Target, a tetratricopeptide repeat protein from Shewanella: MNMIKSFVNTAHLYRLGHEAEASVALRQCIDEMEKNYPEVIKRPTFGQIISPMLQAQERQDWLALADYLEYELPQLF

Starting antibody Fv: VH: EVQLVESGGGLVQPGGSLRLSCAASGFAILLYTMNWVRQAPGKGLEWVGEIKPEHKGYTTHYAESVKGRFTISRDDSKNSLYLQMNSLKTEDTAVYYCARNQGDLFPIPGGGLGMDPWGQGTTVTVSS VL: DIVMTQTPLSLSVTPGQPASISCKSSQSLVYSNGITLLNWVLQKPGQSPQRLIYEATNRASGVPDRFSGSGSGTDFTLKISRVEAEDVGVYYCMQLLSLPTFGQGTKLEIK

The predicted pose of the binder on its target:
């Protein structure tokens, strides 16, 4: 599996302004992590990264969200 | 494999207290708003309250009928949800379900996906 | 609070025949992004509730295509095109626009 590639592709969609498509891809990434990487999502470091990432999404800071996807979330893999 | 399992129900006298637990498996509760919903014998479903995930500030909300008496908490590291019930009344007699708000992952569209999964329920009986 | 009113409260249907359940909300359930925050929930006898329809019209995974949801604004309908014995239970509409509230429930029975 290449979760890092999926995160990076999703980040690129956000940077290109394709937020609807990016949101679908992001949901798919999270579904995949829950399904196939339960040990990763149980780590405290997962919550430390995912929580501020989702806060960025809530304020519609698409570039910060893309930075989390591209540079922070991959550190868990 | 997504599952919620409630526990801690029982018989308690009016004015008493009880703590319910809800254990999650197959998903990380830290991503989601979690709910308690109850059903009195022979009656319909009644929402009890919710607790938001960390990225939404862990904010809680309660139905007016339980406000001030019930407290919802969560322990994301244990993948568990709790309901502390104080000053119990006979009208609190019900089956208590926990449920995940599936759509809360995204700020704009999230609330529309509903509650899934629901637990099996735990029975609380408040009687003299 | 948003009040959810279901009709009928009880419905008895011959197998193979259609069924229709109405749900009315005291205010519009359309969120600012255009999404309708109305769900249908089924509780089969002796079981916990299960999600049936979300966003007024979308079937949850595993829900047969004989179930359909329609409506918008304040008026919603759940239809079962051909009722089967396994469809017995209590059907609830639920809104998620504000603090969740449920309709009173509609009990579906086989005649």

The site is helical, with hydrophobic residues such as L26, I30, F46, I50 and L54 alongside the charged R27, E34 and E58. The starting Fv meets it through its three heavy-chain CDR loops. Binder residues carry H: (heavy) or L: (light), target residues have no prefix, and numbering is sequential along each chain. Each step modifies the incumbent, the best design so far. All structures and binding outcomes are computed, not measured.

## Step 1: H:H55P/H:I108V

Predicted binding verdict for H:H55P/H:I108V: worsened. In CDR-H2, H:H55 lies against S51, L54 and Q55, with a backbone hydrogen bond to S51, whereas H:I108 in CDR-H3 has no stable partner. The variant cannot be placed reliably. Proline may distort CDR-H2, but its effect is not isolated.

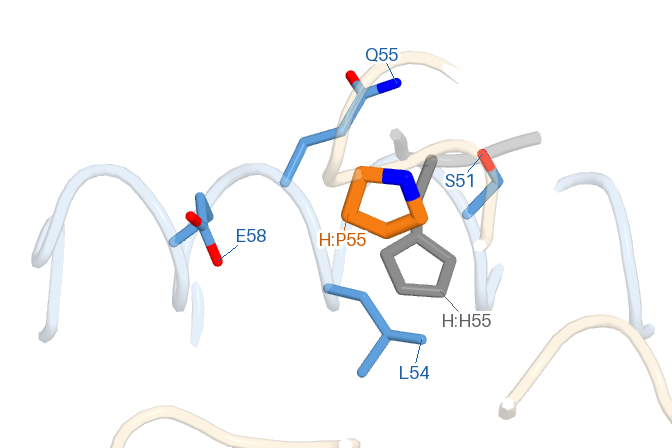
H:H55P near S51, L54, Q55 and E58, with the old side chain gray, the new one orange and target residues blue. Here and below, any dashes link polar atoms that lie close in one sampled model; a bond that most other predictions lack is treated as absent in the text.

## Step 2: H:L31I/H:Y32F

When H:L31I/H:Y32F is introduced, predicted binding is greatly weakened. In CDR-H1, H:L31 contacts E34, F46 and I50, and H:Y32 hydrogen-bonds to E34. No dependable pose emerges, so both the missing hydroxyl and the altered branching remain possible causes.

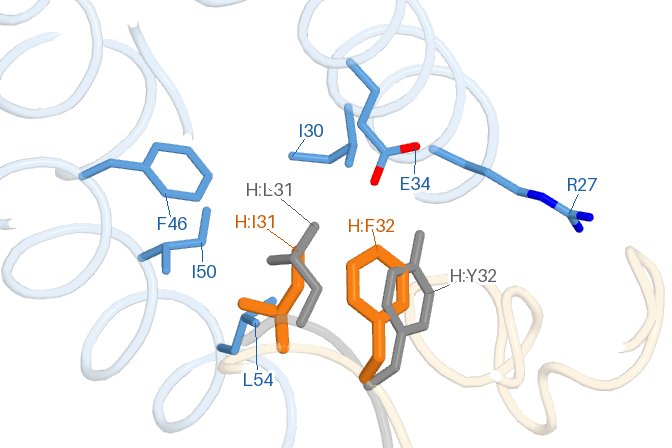
H:L31I/H:Y32F with E34, F46 and I50.

## Step 3: H:F27W/H:F106L

Once H:F27W/H:F106L is made, the modelled interaction is undermined. H:F27 in CDR-H1 only grazes E34, while H:F106 in CDR-H3 rests on L26, R27 and Q57. The variant's placement is uncertain, and neither substitution can be singled out.

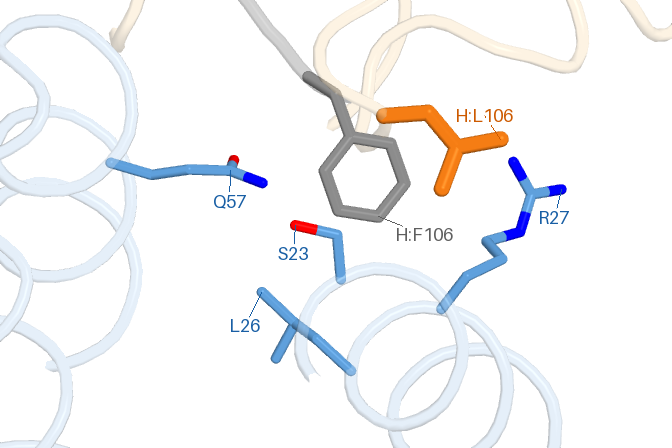
H:F106L with S23, L26, R27 and Q57.

## Step 4: H:F27Y

The computed verdict on H:F27Y is worse binding. A hydroxyl is added to a ring that scarcely reaches E34, and the pose becomes unreliable. That marginal contact does not explain the loss.

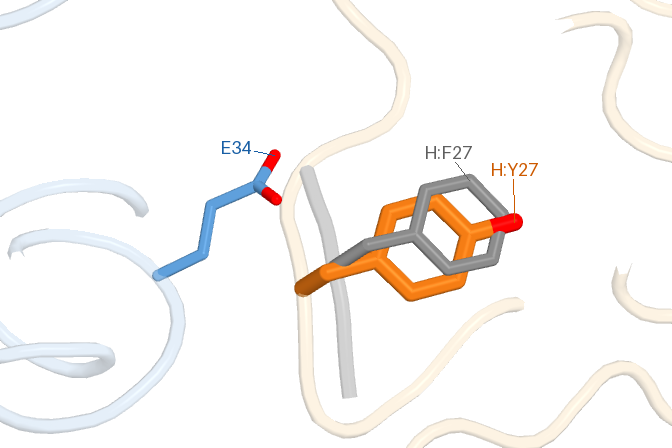
H:F27Y beside E34.

## Step 5: H:H55Y/H:F106I

When H:H55Y/H:F106I is introduced, predicted binding improves. H:Y55 loses the backbone hydrogen bond but keeps S51, L54 and Q55 and reaches E58. H:I106 retains L26 and R27 and trades Q57 for I30, while H:L30 gains G47. The larger ring and the aliphatic pairing with I30 may both help. This variant becomes the incumbent.

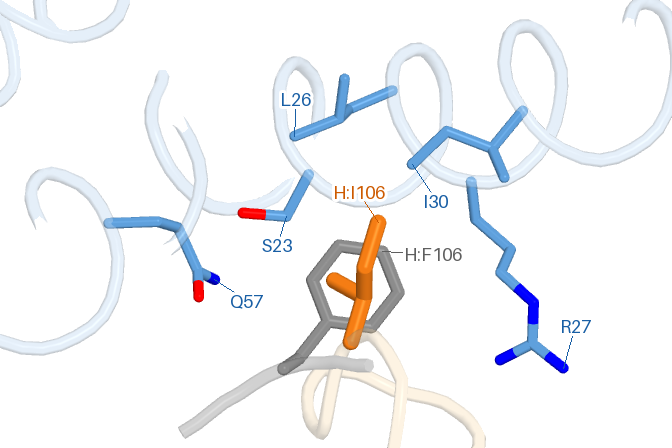
H:F106I with L26, R27, I30 and Q57.

## Step 6: H:Y32H/H:E54L/H:P107L

Once H:Y32H/H:E54L/H:P107L is made, the computed interaction weakens. H:H32 still hydrogen-bonds to E34 but no longer packs there, and H:L54 in CDR-H2 loses the glutamate's hydrogen bond to S51. H:L107 in CDR-H3 settles against Q57 and E58, while H:Y55 loses E58 and H:I106 loses L26. The losses apparently outweigh the gains.

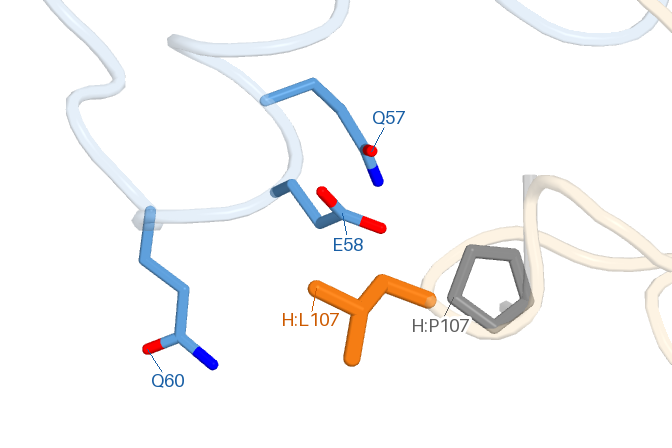
H:P107L with Q57, E58 and Q60.

## Step 7: H:L31I

Predicted binding verdict for H:L31I: about steady. The side chain keeps I50 and exchanges F46 for L54, plausibly an even trade of hydrophobic partners. The incumbent retains leucine.

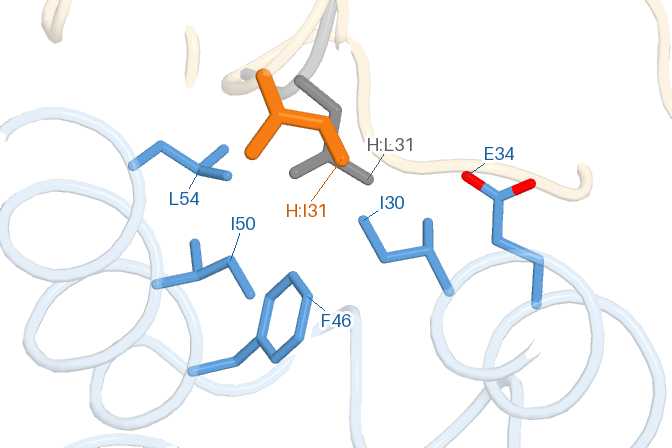
H:L31I with F46, I50 and L54.

## Step 8: H:L30M

When H:L30M is introduced into CDR-H1, modelled binding is weakened. Both side chains lie on F46 and G47, so the contacts offer no explanation. The more flexible methionine may cost more to hold in place.

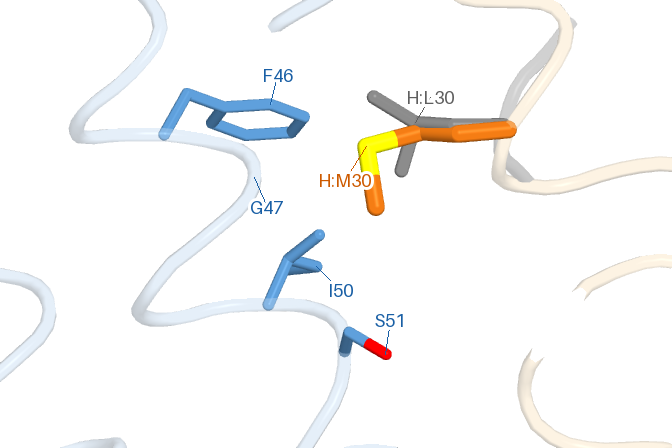
H:L30M with F46, G47, I50 and S51.

## Step 9: H:A28Y

Once H:A28Y is made, the predicted interaction is severely undermined. This CDR-H1 alanine brushes E34 and I41, whereas tyrosine presses against I41 and K42. Despite the added contact, the position seems poorly suited to a large ring.

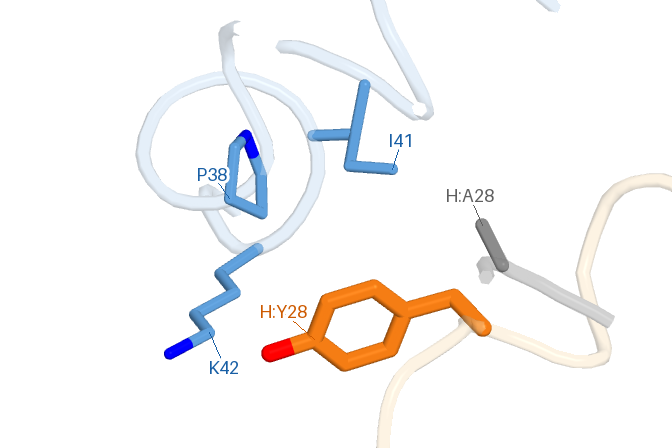
H:A28Y with P38, I41 and K42.

## Step 10: H:L31V/H:I106V/H:L113D

The computed verdict on H:L31V/H:I106V/H:L113D is much worse binding. The valines shorten H:L31, which covers F46 and I50, and H:I106, which covers L26, R27 and I30. A charge replaces H:L113, a CDR-H3 residue skimming R27. Lost hydrophobic packing is a plausible cause, but no trustworthy pose confirms it.

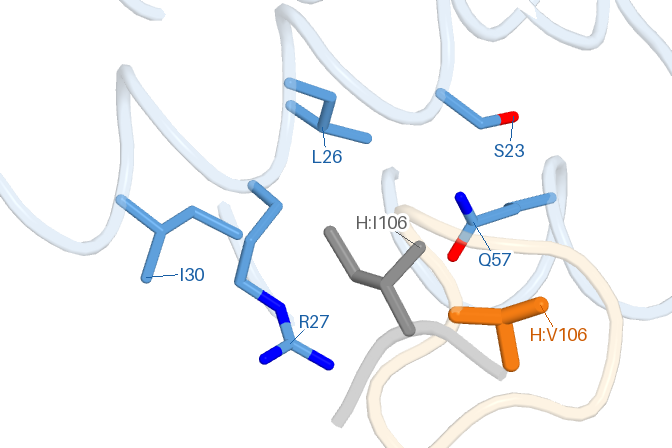
H:I106V with L26, R27 and I30.

## Step 11: H:A28M

When H:A28M is introduced, predicted binding declines. Like tyrosine, methionine reaches I41 and K42, and here H:L30 also loses G47. Both results suggest that this position prefers a small residue.

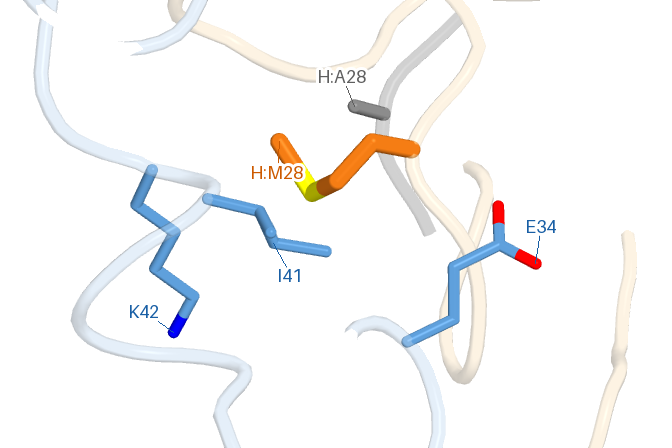
H:A28M with E34, I41 and K42.

## Step 12: H:E54S/H:Y55H/H:K56H

Once H:E54S/H:Y55H/H:K56H is made, the modelled interaction is sharply weakened. H:S54 lacks the hydrogen bond to S51, and H:H55 loses E58, although it forms a backbone hydrogen bond with Q55. H:H56 touches E58 without lysine's salt bridge, as expected of a mostly neutral residue. These CDR-H2 changes may share the cost.

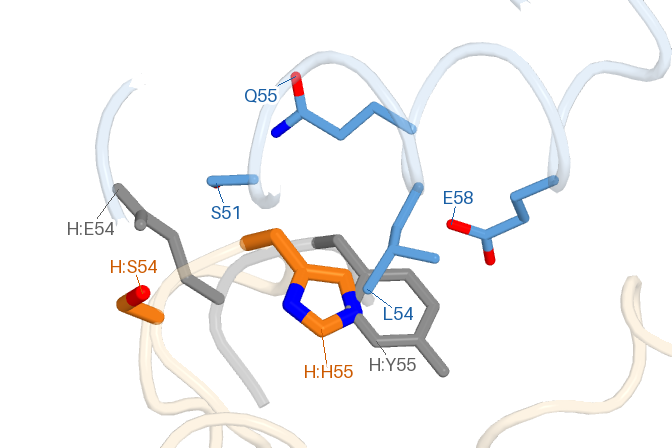
H:E54S/H:Y55H with S51, L54, Q55 and E58.

## Step 13: H:K56Q/H:G110I

Predicted binding verdict for H:K56Q/H:G110I: greatly worsened. Neutral glutamine gives up the E58 salt bridge. In CDR-H3, H:I110 lacks glycine's faint contact with R27, and H:I106 also loses R27. The salt bridge is again implicated, although replacing glycine may separately strain the loop.

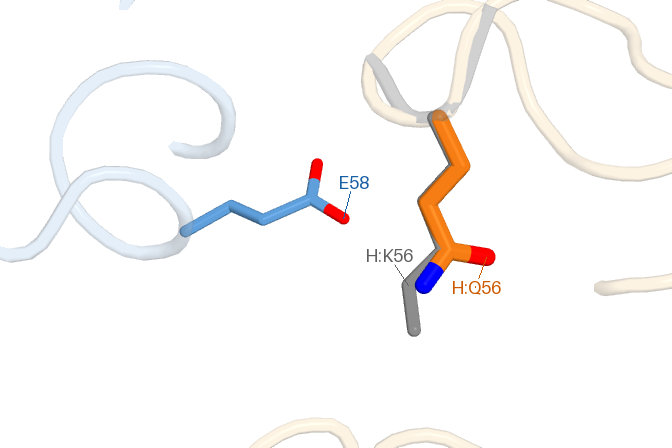
H:K56Q beside E58.

## Step 14: H:G111Y

When H:G111Y is introduced, computed binding is greatly improved. The CDR-H3 glycine has no consistent contact, whereas tyrosine lies against R27 and hydrogen-bonds to Q28. H:L105 gains a backbone hydrogen bond to R27, and H:I106 reaches L54. An aromatic ring with a polar tip probably suits this arginine and glutamine pair. The substitution is carried forward.

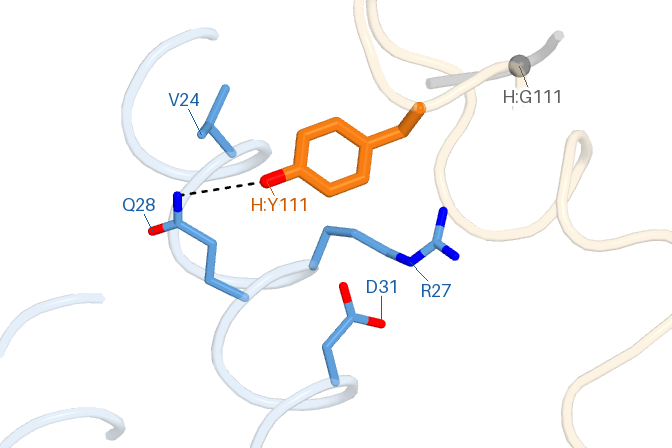
H:G111Y with V24, R27, Q28 and D31, the old binder laid onto the new pose.

## Step 15: H:L31I

Once H:L31I is made in this incumbent, the predicted interaction is severely undermined. Leucine touches E34, F46 and I50, and isoleucine touches I50 and L54. In CDR-H3, H:L105 loses its hydrogen bond to R27, H:I106 loses L54 and H:I108 loses V24. The contrast with step 7 suggests that the two loops are coupled.

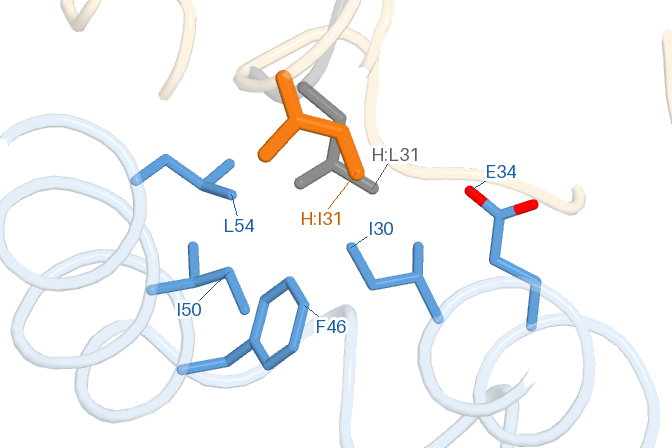
H:L31I with E34, F46, I50 and L54.

## Step 16: H:F27W/H:Y32D/H:Q102L

The computed verdict on H:F27W/H:Y32D/H:Q102L is much worse binding. The pose shifts, with H:W27 resting on E34. H:D32 forms a salt bridge with R27 but replaces the hydrogen bond to E34 with a nearby like charge, which is probably repulsive. In CDR-H3, H:L102 loses the backbone hydrogen bond to R27.

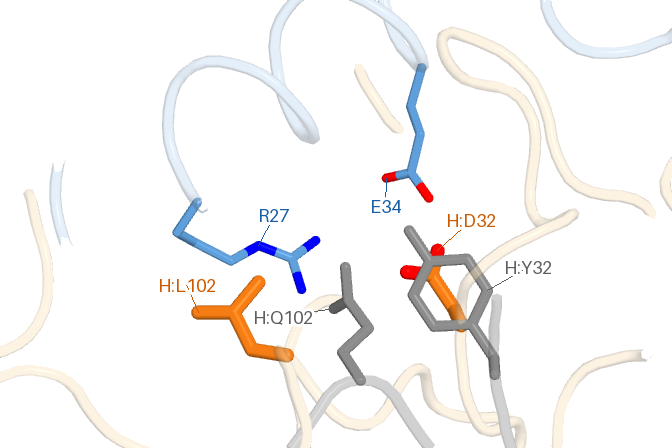
H:Y32D/H:Q102L with R27 and E34.

## Step 17: H:L31I/L:L97Y

When H:L31I/L:L97Y is introduced, predicted binding falls steeply. H:I31 again trades E34 and F46 for L54, and neither residue at L:97 in CDR-L3 engages the target stably. H:L105 loses R27 and H:I106 loses L54, much as in step 15. A new salt bridge from H:R100 to E34 apparently cannot compensate.

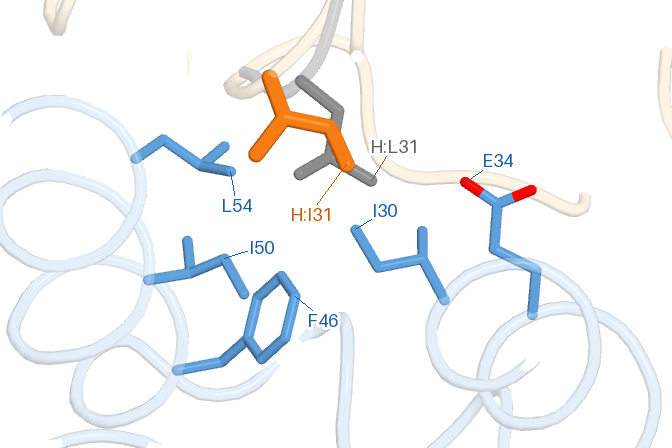
H:L31I with I30, E34, F46, I50 and L54.

## Step 18: H:I29F/H:L31I/L:Y31K

Once H:I29F/H:L31I/L:Y31K is made, the modelled interaction is strengthened. H:I31 again moves to I50 and L54, but now H:A28 packs against the vacated E34 and F46, and H:I106 gains Q57. Positions H:29 in CDR-H1 and L:31 in CDR-L1 have no lasting target contact before or after, so one or both may act indirectly. All three substitutions are kept.

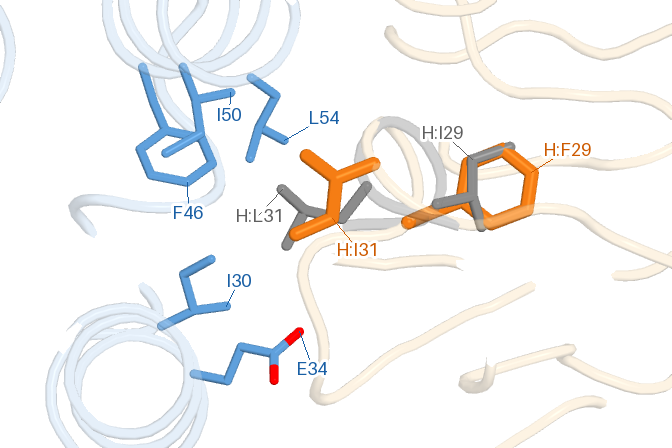
H:I29F/H:L31I with E34, F46, I50 and L54.

## Final design and target preferences

The step 18 design is the best of the series: VH: EVQLVESGGGLVQPGGSLRLSCAASGFAFLIYTMNWVRQAPGKGLEWVGEIKPEYKGYTTHYAESVKGRFTISRDDSKNSLYLQMNSLKTEDTAVYYCARNQGDLIPIPGYGLGMDPWGQGTTVTVSS VL: DIVMTQTPLSLSVTPGQPASISCKSSQSLVKSNGITLLNWVLQKPGQSPQRLIYEATNRASGVPDRFSGSGSGTDFTLKISRVEAEDVGVYYCMQLLSLPTFGQGTKLEIK

It carries H:I29F/H:L31I/H:H55Y/H:F106I/H:G111Y/L:Y31K and is predicted to bind far better than the start, with a confidently modelled interface.

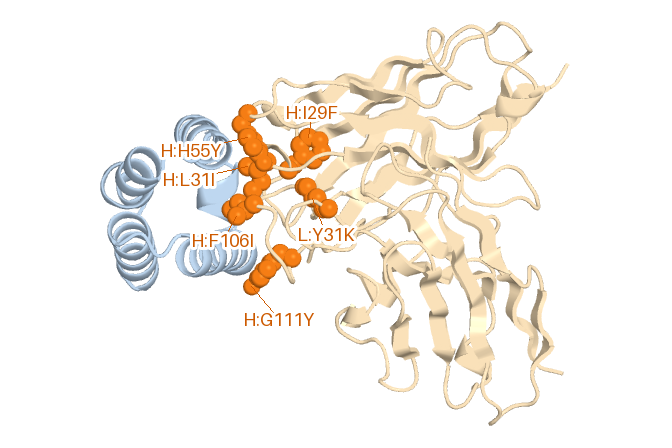
The final complex, with the target pale blue, the binder pale orange and side chains differing from the start as orange spheres.

In CDR-H1, the predictions favor a small H:28 beside E34 and I41, leucine at H:30 on F46 and G47, and tyrosine at H:32 hydrogen-bonding to E34. An aliphatic H:31 covers I50, with isoleucine preferred only alongside H:I29F/L:Y31K. In CDR-H2, they favor tyrosine at H:55, spanning S51 to E58, and a positive H:56 facing E58. In CDR-H3, they favor hydrophobic H:105 and H:106 near R27 and L54, and tyrosine at H:111 against R27, the only gain traced to a single substitution.

They disfavor bulk at H:28, methionine at H:30 and tyrosine at H:27. On evidence from combined substitutions only, they also argue against tryptophan at H:27, proline at H:55, an acidic H:32 beside E34 and loss of the salt bridge to E58.